# Building a Minibinder Against a DUF960 Domain Protein

Target, a DUF960 domain-containing protein from Lachnospiraceae (possibly one domain of it): MKIQRYMTKGIQENLPIQLQFALWELQMNLRATEKDIDYLQVYRLSTIVKDSKTFQVIHHEAEKPKYSAVYCLEAEISVKDKIYIITDNYEDSLVETMLFASEY

Starting binder, an 89-residue minibinder: QKKNISANFSLKVRVFDIDGDLPVFVFLQFGDDVSEELKEELLELVVEIIELARDILDEWRKNGYKEDPDEVIRKIQQAVEQKLEDFLQ

Folding the sequences together gives this model.
Amino acid sequence: MKIQRYMTKGIQENLPIQLQFALWELQMNLRATEKDIDYLQVYRLSTIVKDSKTFQVIHHEAEKPKYSAVYCLEAEISVKDKIYIITDNYEDSLVETMLFASEY
Amino acid sequence: QKKNISANFSLKVRVFDIDGDLPVFVFLQFGDDVSEELKEELLELVVEIIELARDILDEWRKNGYKEDPDEVIRKIQQAVEQKLEDFLQ
Repeated sequence: MKIQRYMTKGIQENLPIQLQFALWELQMNLRATEKDIDYLQVYRLSTIVKDSKTFQVIHHEAEKPKYSAVYCLEAEISVKDKIYIITDNYEDSLVETMLFASEY
Repeated sequence: QKKNISANFSLKVRVFDIDGDLPVFVFLQFGDDVSEELKEELLELVVEIIELARDILDEWRKNGYKEDPDEVIRKIQQAVEQKLEDFLQ
């Protein structure tokens, strides 16, 4: 089974590279640790400010089976948005595509 | 005093080299029966852990990266373990 990973042009142009990396790390960890995962993985990006510092928070959620995790990093520029990683199954490959929910 | 908290979560700290920035990522996964109150407490803990790790990495940078990277990572891990122990006591 080959896994191929793609991002939309919107992601490539508008999502900071740190967050692209973080979301792929979350997705890869999910596949490495869970027996079965939902085809639709939702990553909700939010911001926390503490002591004049900005933190990027990523809530990773899925429904079937239920999954919930949080990823947090200090960021100079933070993003508030909803991002999907969607899995499409093909005969000999599995394709994961990262896109903004607004692109879906 | 130690809290009677179920160990229904996992927390890992990783440092990556992305264009020399060395971002600190805290991966927090919830198990079953984690209350919303505990999730909020854990998020605050995660922020504290990032700040702690960032301080250690910034000191390493200010000193010209003289310490072995593996030693710096171990220092971060030890500090995180202490923070977790204090949280769970």

## The site

Every structure and every verdict on binding here comes from computational prediction, not from a measurement. Whether any of these designs binds in reality is unknown.

The modelled site centers on target strands. Y67 through E74 offer a run of backbone for pairing, with greasy side chains such as V70, C72 and L73. I48 and F55 add more greasy surface, while K50, K53 and D51 bring charge. A helix contributes Q18, E25, L26 and N29, and E34 sits in a loop.

The binder meets this surface with two strands and a helix. In strand 2, the backbones of V26, L28 and F30 hydrogen-bond with those of the target's C72, V70 and S68. In helix 1, L43, V46, V47 and I50 lay greasy side chains on the target, and R54 forms a salt bridge with E74. In strand 1, R14 pairs with the target's E25.

Each mutant below is compared with the reference, meaning the best design so far. A change is carried forward only if its mutant becomes the new reference.

## Strand 2 beside C72

Problem: V26 sits in the middle of strand 2, where its backbone hydrogen-bonds with that of the target's C72. The first mutant is V26W, which swaps a small greasy side chain for a very large one. Does it weaken or strengthen the predicted association with the target?

Solution: It weakens it, by a large margin in the predictions, and the reference stays as it is. The model no longer settles on a placement for the binder, so no new contacts can be read. Tryptophan's bulk is probably too much for this spot.

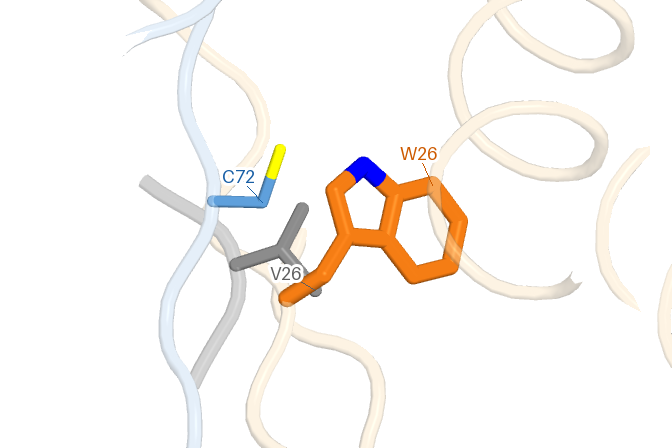
Close-up of V26W near the target's C72, with the old side chain in gray, the new one in orange and the target's residue in blue. These views use one predicted model apiece and draw its polar contacts as dashes; the discussion ignores those that don't recur across predictions.

Problem: V26W returns, now joined by F27L. F27 is the next residue along the strand and packs against the target's L26, A69 and Y71. Is V26W/F27L predicted to be a better binder, a worse binder, or equivalent?

Solution: A worse binder, again by a wide predicted margin, so neither change is kept. The binder's position is again too uncertain to interpret. V26W alone already gives this result, so the likeliest reading is that it dominates here too; what F27L does by itself stays unknown.

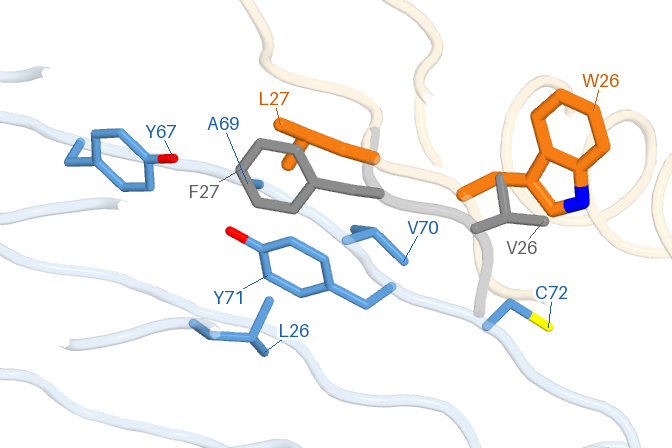
Close-up of V26W and F27L with the target's L26, Y67, A69, V70, Y71 and C72.

## Helix 1 over K50, F55 and V70

Problem: E48 lies on helix 1 and makes only slight contact with the target's K50. The mutant is E48Y, trading a negative charge for an aromatic ring. Is it predicted to bind the target more tightly or more loosely than the reference?

Solution: Neither; it is expected to bind about as well, and the reference is unchanged. Y48 finds no lasting contact on the target. The glutamate is doing little here, so there is probably little to lose.

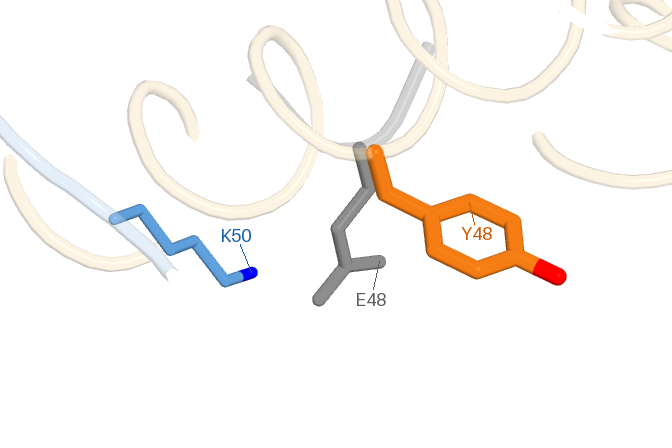
Close-up of E48Y near the target's K50.

Problem: Two changes come together in L28Q/L43P. L28, in strand 2, hydrogen-bonds through its backbone with the target's V70, and L43, on helix 1, packs its side chain against the same V70. Up, down, or flat: how is predicted binding affected?

Solution: Down, and far down, so both leucines stay. The prediction gives no trustworthy arrangement of the two proteins. Proline fits poorly inside a helix, which may be part of the trouble, but glutamine also puts a polar group in a greasy area, and this mutant cannot separate the two.

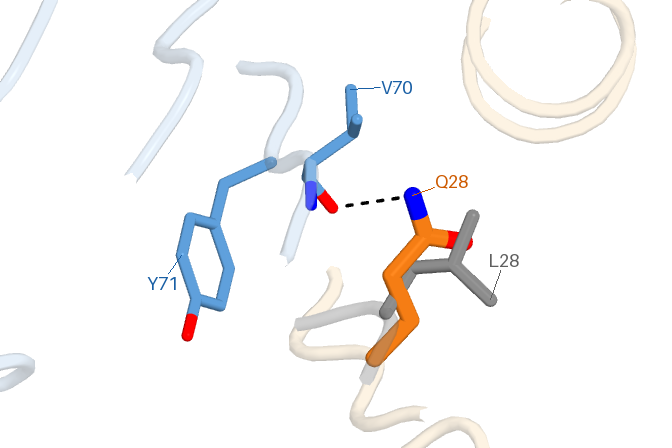
Close-up of L28Q near the target's V70 and Y71.

Problem: V47 faces the target from helix 1, resting on K50 and F55. The mutant is V47L, one greasy side chain for a slightly larger one. Does this weaken or strengthen the predicted association?

Solution: It does neither, and V47 remains in the reference. L47 keeps its contact with F55 but gives up the one with K50. Both side chains are greasy, which probably explains why the swap matters so little.

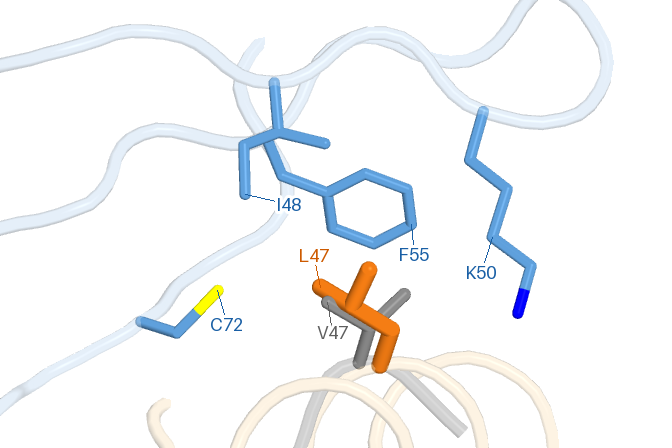
Close-up of V47L with the target's I48, K50, F55 and C72.

Problem: L43F/V47I changes two greasy helix positions at once. L43 packs against the target's V70, and V47 against K50 and F55. Is the mutant predicted to be better, worse, or equivalent?

Solution: Equivalent, so the reference holds. F43 leaves V70 and reaches I48, V57 and C72 instead, while I47 keeps both of valine's contacts. Elsewhere, the binder's D21 gains a hydrogen bond to Q18, and F30 loses its backbone bond with S68. These gains and losses may roughly cancel.

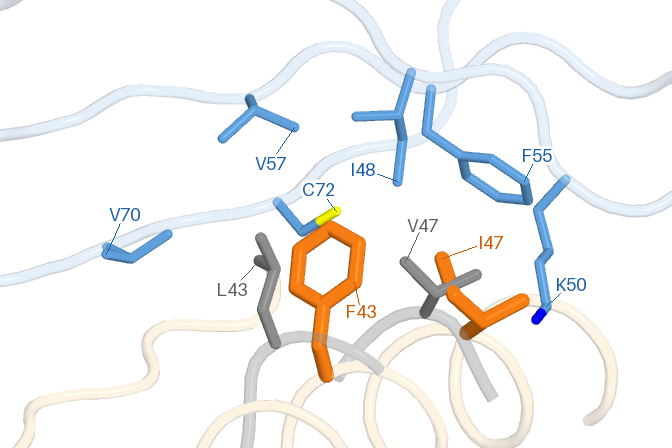
Close-up of L43F and V47I with the target's I48, K50, F55, V57, V70 and C72.

## Strand 2, from C72 to Y67

Problem: R14P/V26L touches both strands. R14, in strand 1, forms a salt bridge with the target's E25, and V26 hydrogen-bonds through its backbone with C72. Is this mutant predicted to hold the target more tightly or more loosely than the reference?

Solution: Much more loosely, according to the predictions, and neither change is adopted. The modelled complex is too unsure for its contacts to be read. Proline cannot replace arginine's positive charge, a plausible part of the loss, though V26L may contribute as well.

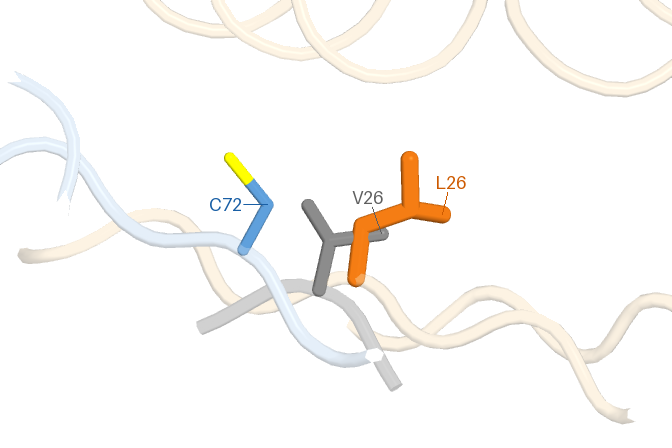
Close-up of V26L near the target's C72.

Problem: Q29 sits between L28 and F30 in strand 2 and packs against the target's Y67. The mutant is Q29K, a neutral polar side chain for a positively charged one. Does predicted binding go up, go down, or stay flat?

Solution: Up, by a large margin, and K29 joins the reference. The lysine keeps the contact with Y67 and adds a salt bridge with the target's E34, while V47 loses its touch on K50. The new pairing of opposite charges is the likely source of the gain.

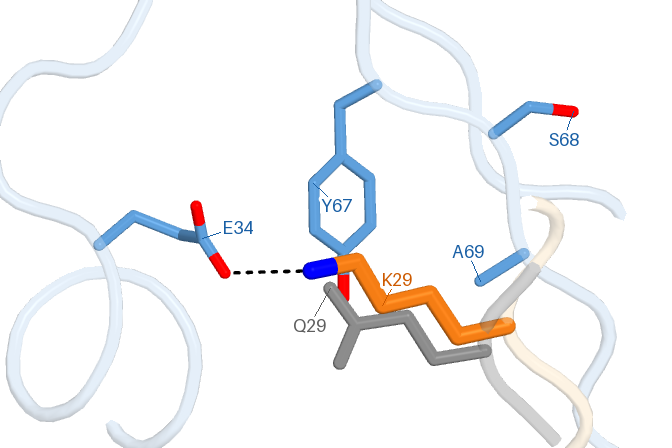
Close-up of Q29K with the target's E34, Y67, S68 and A69.

Problem: F25, toward the start of strand 2, packs against the target's Y71 and L73. F25Y keeps the aromatic ring and adds a hydroxyl group. Does it weaken or strengthen the predicted association?

Solution: It strengthens it, and Y25 is carried forward. Y25 rests on the same two residues as before. Elsewhere, K39 gains a hydrogen bond to S68 and V47 regains K50, which may help, but nothing at position 25 itself explains the improvement.

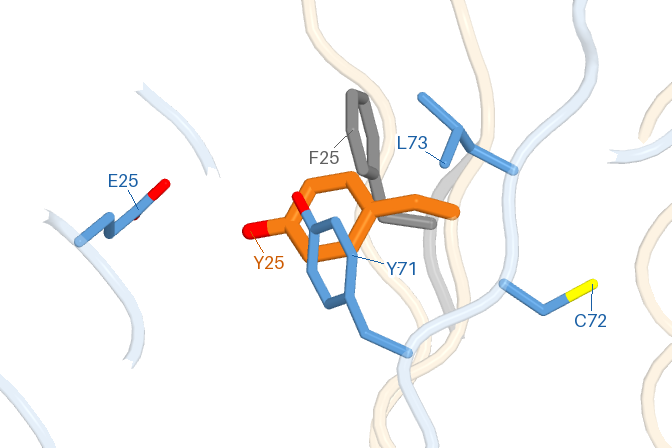
Close-up of F25Y with the target's E25, Y71, C72 and L73.

## The start of strand 2, near E74

Problem: V24 only grazes the target's C72, L73 and E74. The mutant is V24R, which places a long, positively charged side chain close to a negative one. Better binder, worse binder, or equivalent?

Solution: A worse binder, by a large predicted margin, so V24 stays. R24 grazes the same three residues and forms no salt bridge with E74. The binder's R54 now lies near the target's K53, K39 loses S68, and I50 loses E74. Two positive charges close together may cost something, but the contacts hardly account for so large a drop.

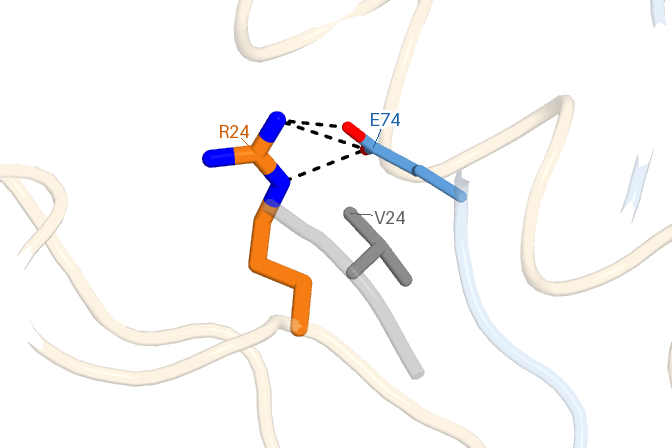
Close-up of V24R near the target's E74.

Problem: Four changes arrive together in Y25W/F30Y/E48K/E51D. Y25 packs against Y71 and L73. F30 pairs its backbone with S68 and packs against S68, A69 and V70. E48 just reaches K50, while the binder's E51 forms a salt bridge with K50 despite sitting near the target's own D51. Does the mutant bind more tightly or more loosely, by prediction?

Solution: Far more loosely, and the reference keeps all four original residues. W25 spreads onto F21 and A22 as well as Y71 and L73. Y30 keeps its backbone bond but drops A69, K48 makes no steady contact, and the binder's D51 pairs with K53 instead of K50. K39 also loses S68. Giving up negative charge near K50 may hurt, but no single change can be blamed.

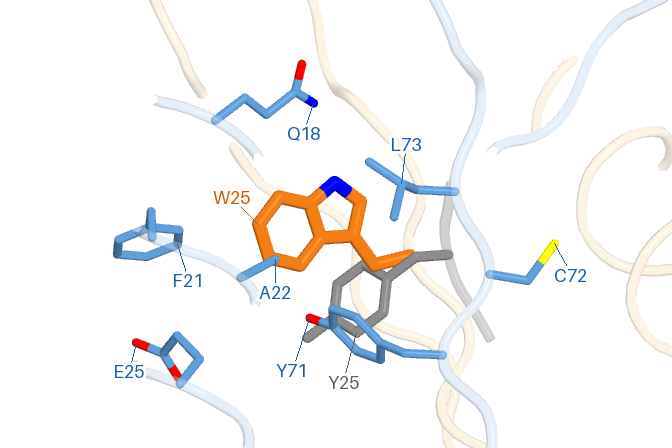
Close-up of Y25W with the target's Q18, F21, A22, E25, Y71, C72 and L73.

Problem: P23 comes just before V24 and has only a glancing contact with the target's E74. The mutant is P23W. Up, down, or flat?

Solution: Down, and steeply, in the predictions; P23 remains. W23 packs against Q18, A75 and I77, and V24, L43 and I50 each gain a contact. Yet Y25 loses Y71, F27 loses A69, and K39 loses S68. The bulky ring probably wins its own contacts at its neighbors' expense.

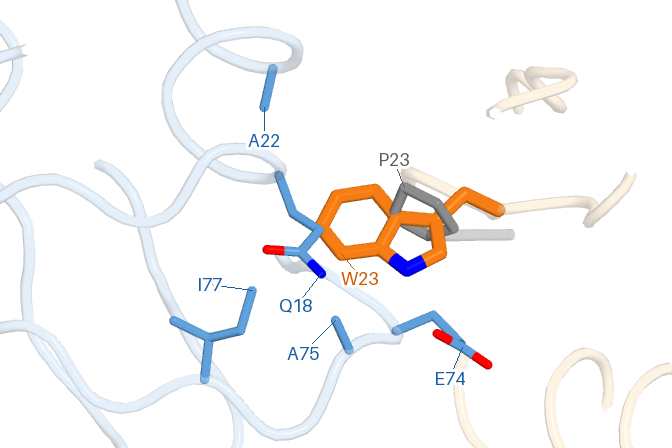
Close-up of P23W with the target's Q18, A22, E74, A75 and I77, the old binder laid onto the new pose.

## Loop, strands and helix around the edges

Problem: D19 sits in a loop and has no steady contact with the target. D19N removes its charge while barely changing its size. Is the predicted association weakened or strengthened?

Solution: Neither, and D19 is retained. N19 makes no steady contact either, so a flat result is unsurprising.

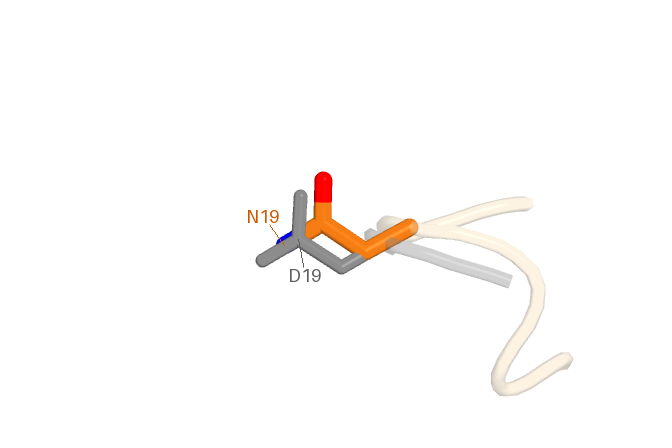
Close-up of D19N, with no target residue close enough to be drawn.

Problem: P23R/V47I pairs a strand change with a helix change. P23 lightly meets E74, and V47 packs against I48, K50 and F55. Is the mutant predicted to be better, worse, or equivalent?

Solution: Worse, so the reference does not move. R23 still only skims E74, and I47 keeps F55 alone. R14 loses its salt bridge with the target's E25, K39 loses S68, and L43 loses V57. The lost charge pairing may matter, but the two changes cannot be told apart.

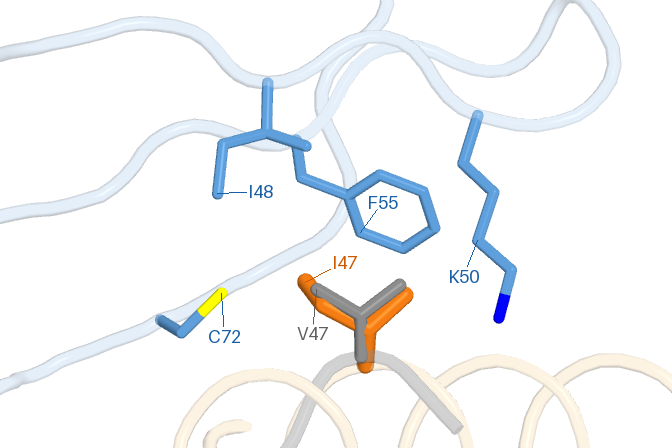
Close-up of V47I with the target's I48, K50, F55 and C72.

Problem: Y25 again packs against Y71 and L73. Y25E puts a negative charge there, in a neighborhood that includes the target's own E25. More tightly or more loosely than the reference?

Solution: Neither, by prediction, and Y25 stays. The binder's E25 keeps both contacts and gains a hydrogen bond to Y71, but lies close to the target's E25. I50 trades E74 for L73, and K39 loses S68. The new bond and the repulsion between like charges may offset each other.

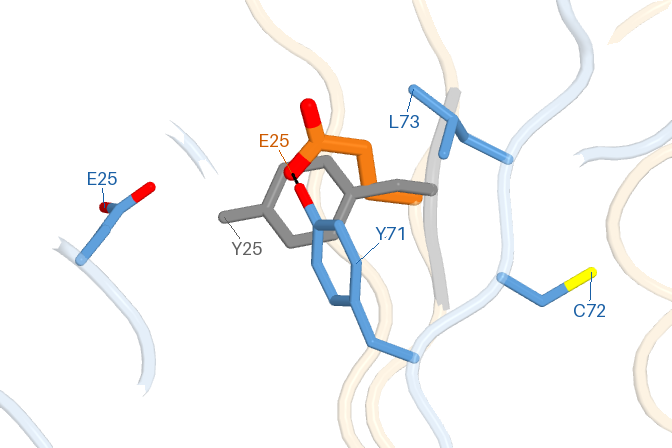
Close-up of Y25E with the target's E25, Y71, C72 and L73.

Problem: Y25V/E48D shortens two side chains. Y25 packs against Y71 and L73, and E48 has a faint contact with K50. Which way does predicted binding go: up, down, or flat?

Solution: Up, and both V25 and D48 enter the reference. V25 touches only Y71, but D48 forms a salt bridge with K50. L28 now packs against V70 and I50 against L73, though K39 loses S68. The new charge pairing is a plausible contributor, but the gain belongs to the pair of changes.

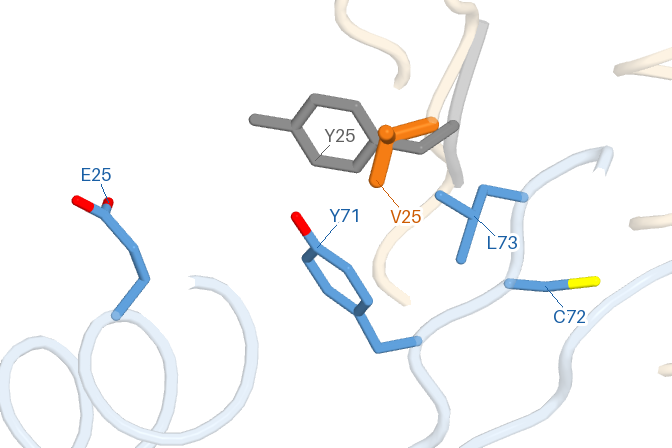
Close-up of Y25V with the target's E25, Y71, C72 and L73.

Problem: F16K/P23R/L43V/K62R makes four changes. In the current reference, F16, P23 and K62 have no steady contact with the target, while L43 packs against I48 and V57. Does the mutant weaken or strengthen the predicted association?

Solution: It strengthens it, and all four changes are kept. K16 forms a salt bridge with the target's E25 and a hydrogen bond to Y71. R23 lightly touches E74 and E76, V43 moves onto V70, and R62 still contacts nothing. I18 and D19 both engage Q18, and K39 regains S68. K16's match with a negative partner is the clearest likely help, but the credit is shared.

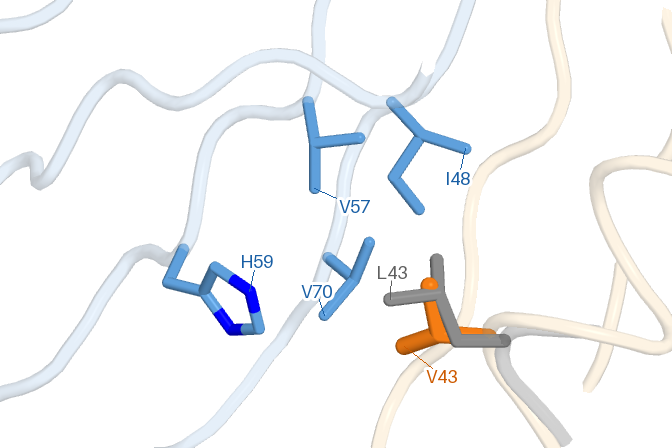
Close-up of L43V with the target's I48, V57, H59 and V70.

## The overall best design

The last mutant is the best of all, predicted to bind far better than the starting design. It carries F16K, P23R, F25V, Q29K, L43V, E48D and K62R.

Final binder: QKKNISANFSLKVRVKDIDGDLRVVVFLKFGDDVSEELKEELVELVVDIIELARDILDEWRRNGYKEDPDEVIRKIQQAVEQKLEDFLQ

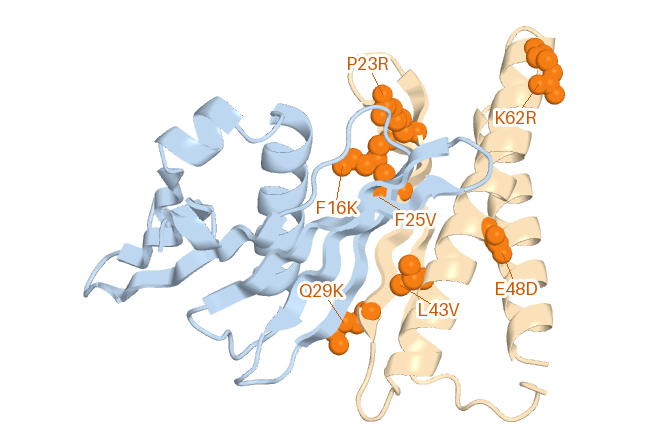
The whole final complex, target in pale blue and binder in pale orange, with the side chains that differ from the start shown as orange spheres.

## What this target wants from a binder

The predictions favor a strand that pairs its backbone with S68, V70 and C72, through binder positions 30, 28 and 26. Position 26 favors a compact valine: tryptophan alone is enough to lose the pose, while leucine is tried only alongside R14P. Leucine at 28 and phenylalanine at 27 and 30 serve the final design, but their replacements are never tested alone.

Position 29 gives the clearest lesson. It wants a positive side chain, as lysine can reach E34 while resting on Y67. Position 16 also seems to suit lysine, facing the target's E25, though that change comes with three others.

On the helix, positions 43, 46, 47 and 50 want greasy side chains over V70, C72, F55 and L73. Positions 43 and 47 tolerate some variation in shape, but proline at 43 appears only in a mutant that fails. Near K50, negative side chains at 48 and 51 make sense. Aspartate at 48 looks promising, though it is not isolated, and tyrosine there is neutral.

Position 25 is forgiving: tyrosine improves on phenylalanine, glutamate matches tyrosine, and valine works alongside D48. Around E74, the predictions advise against arginine at 24 and tryptophan at 23. Arginine at 23 appears in one weaker and one stronger mutant, so its own effect is open. A positive charge is worth adding where it finds a negative partner, not merely where one is nearby.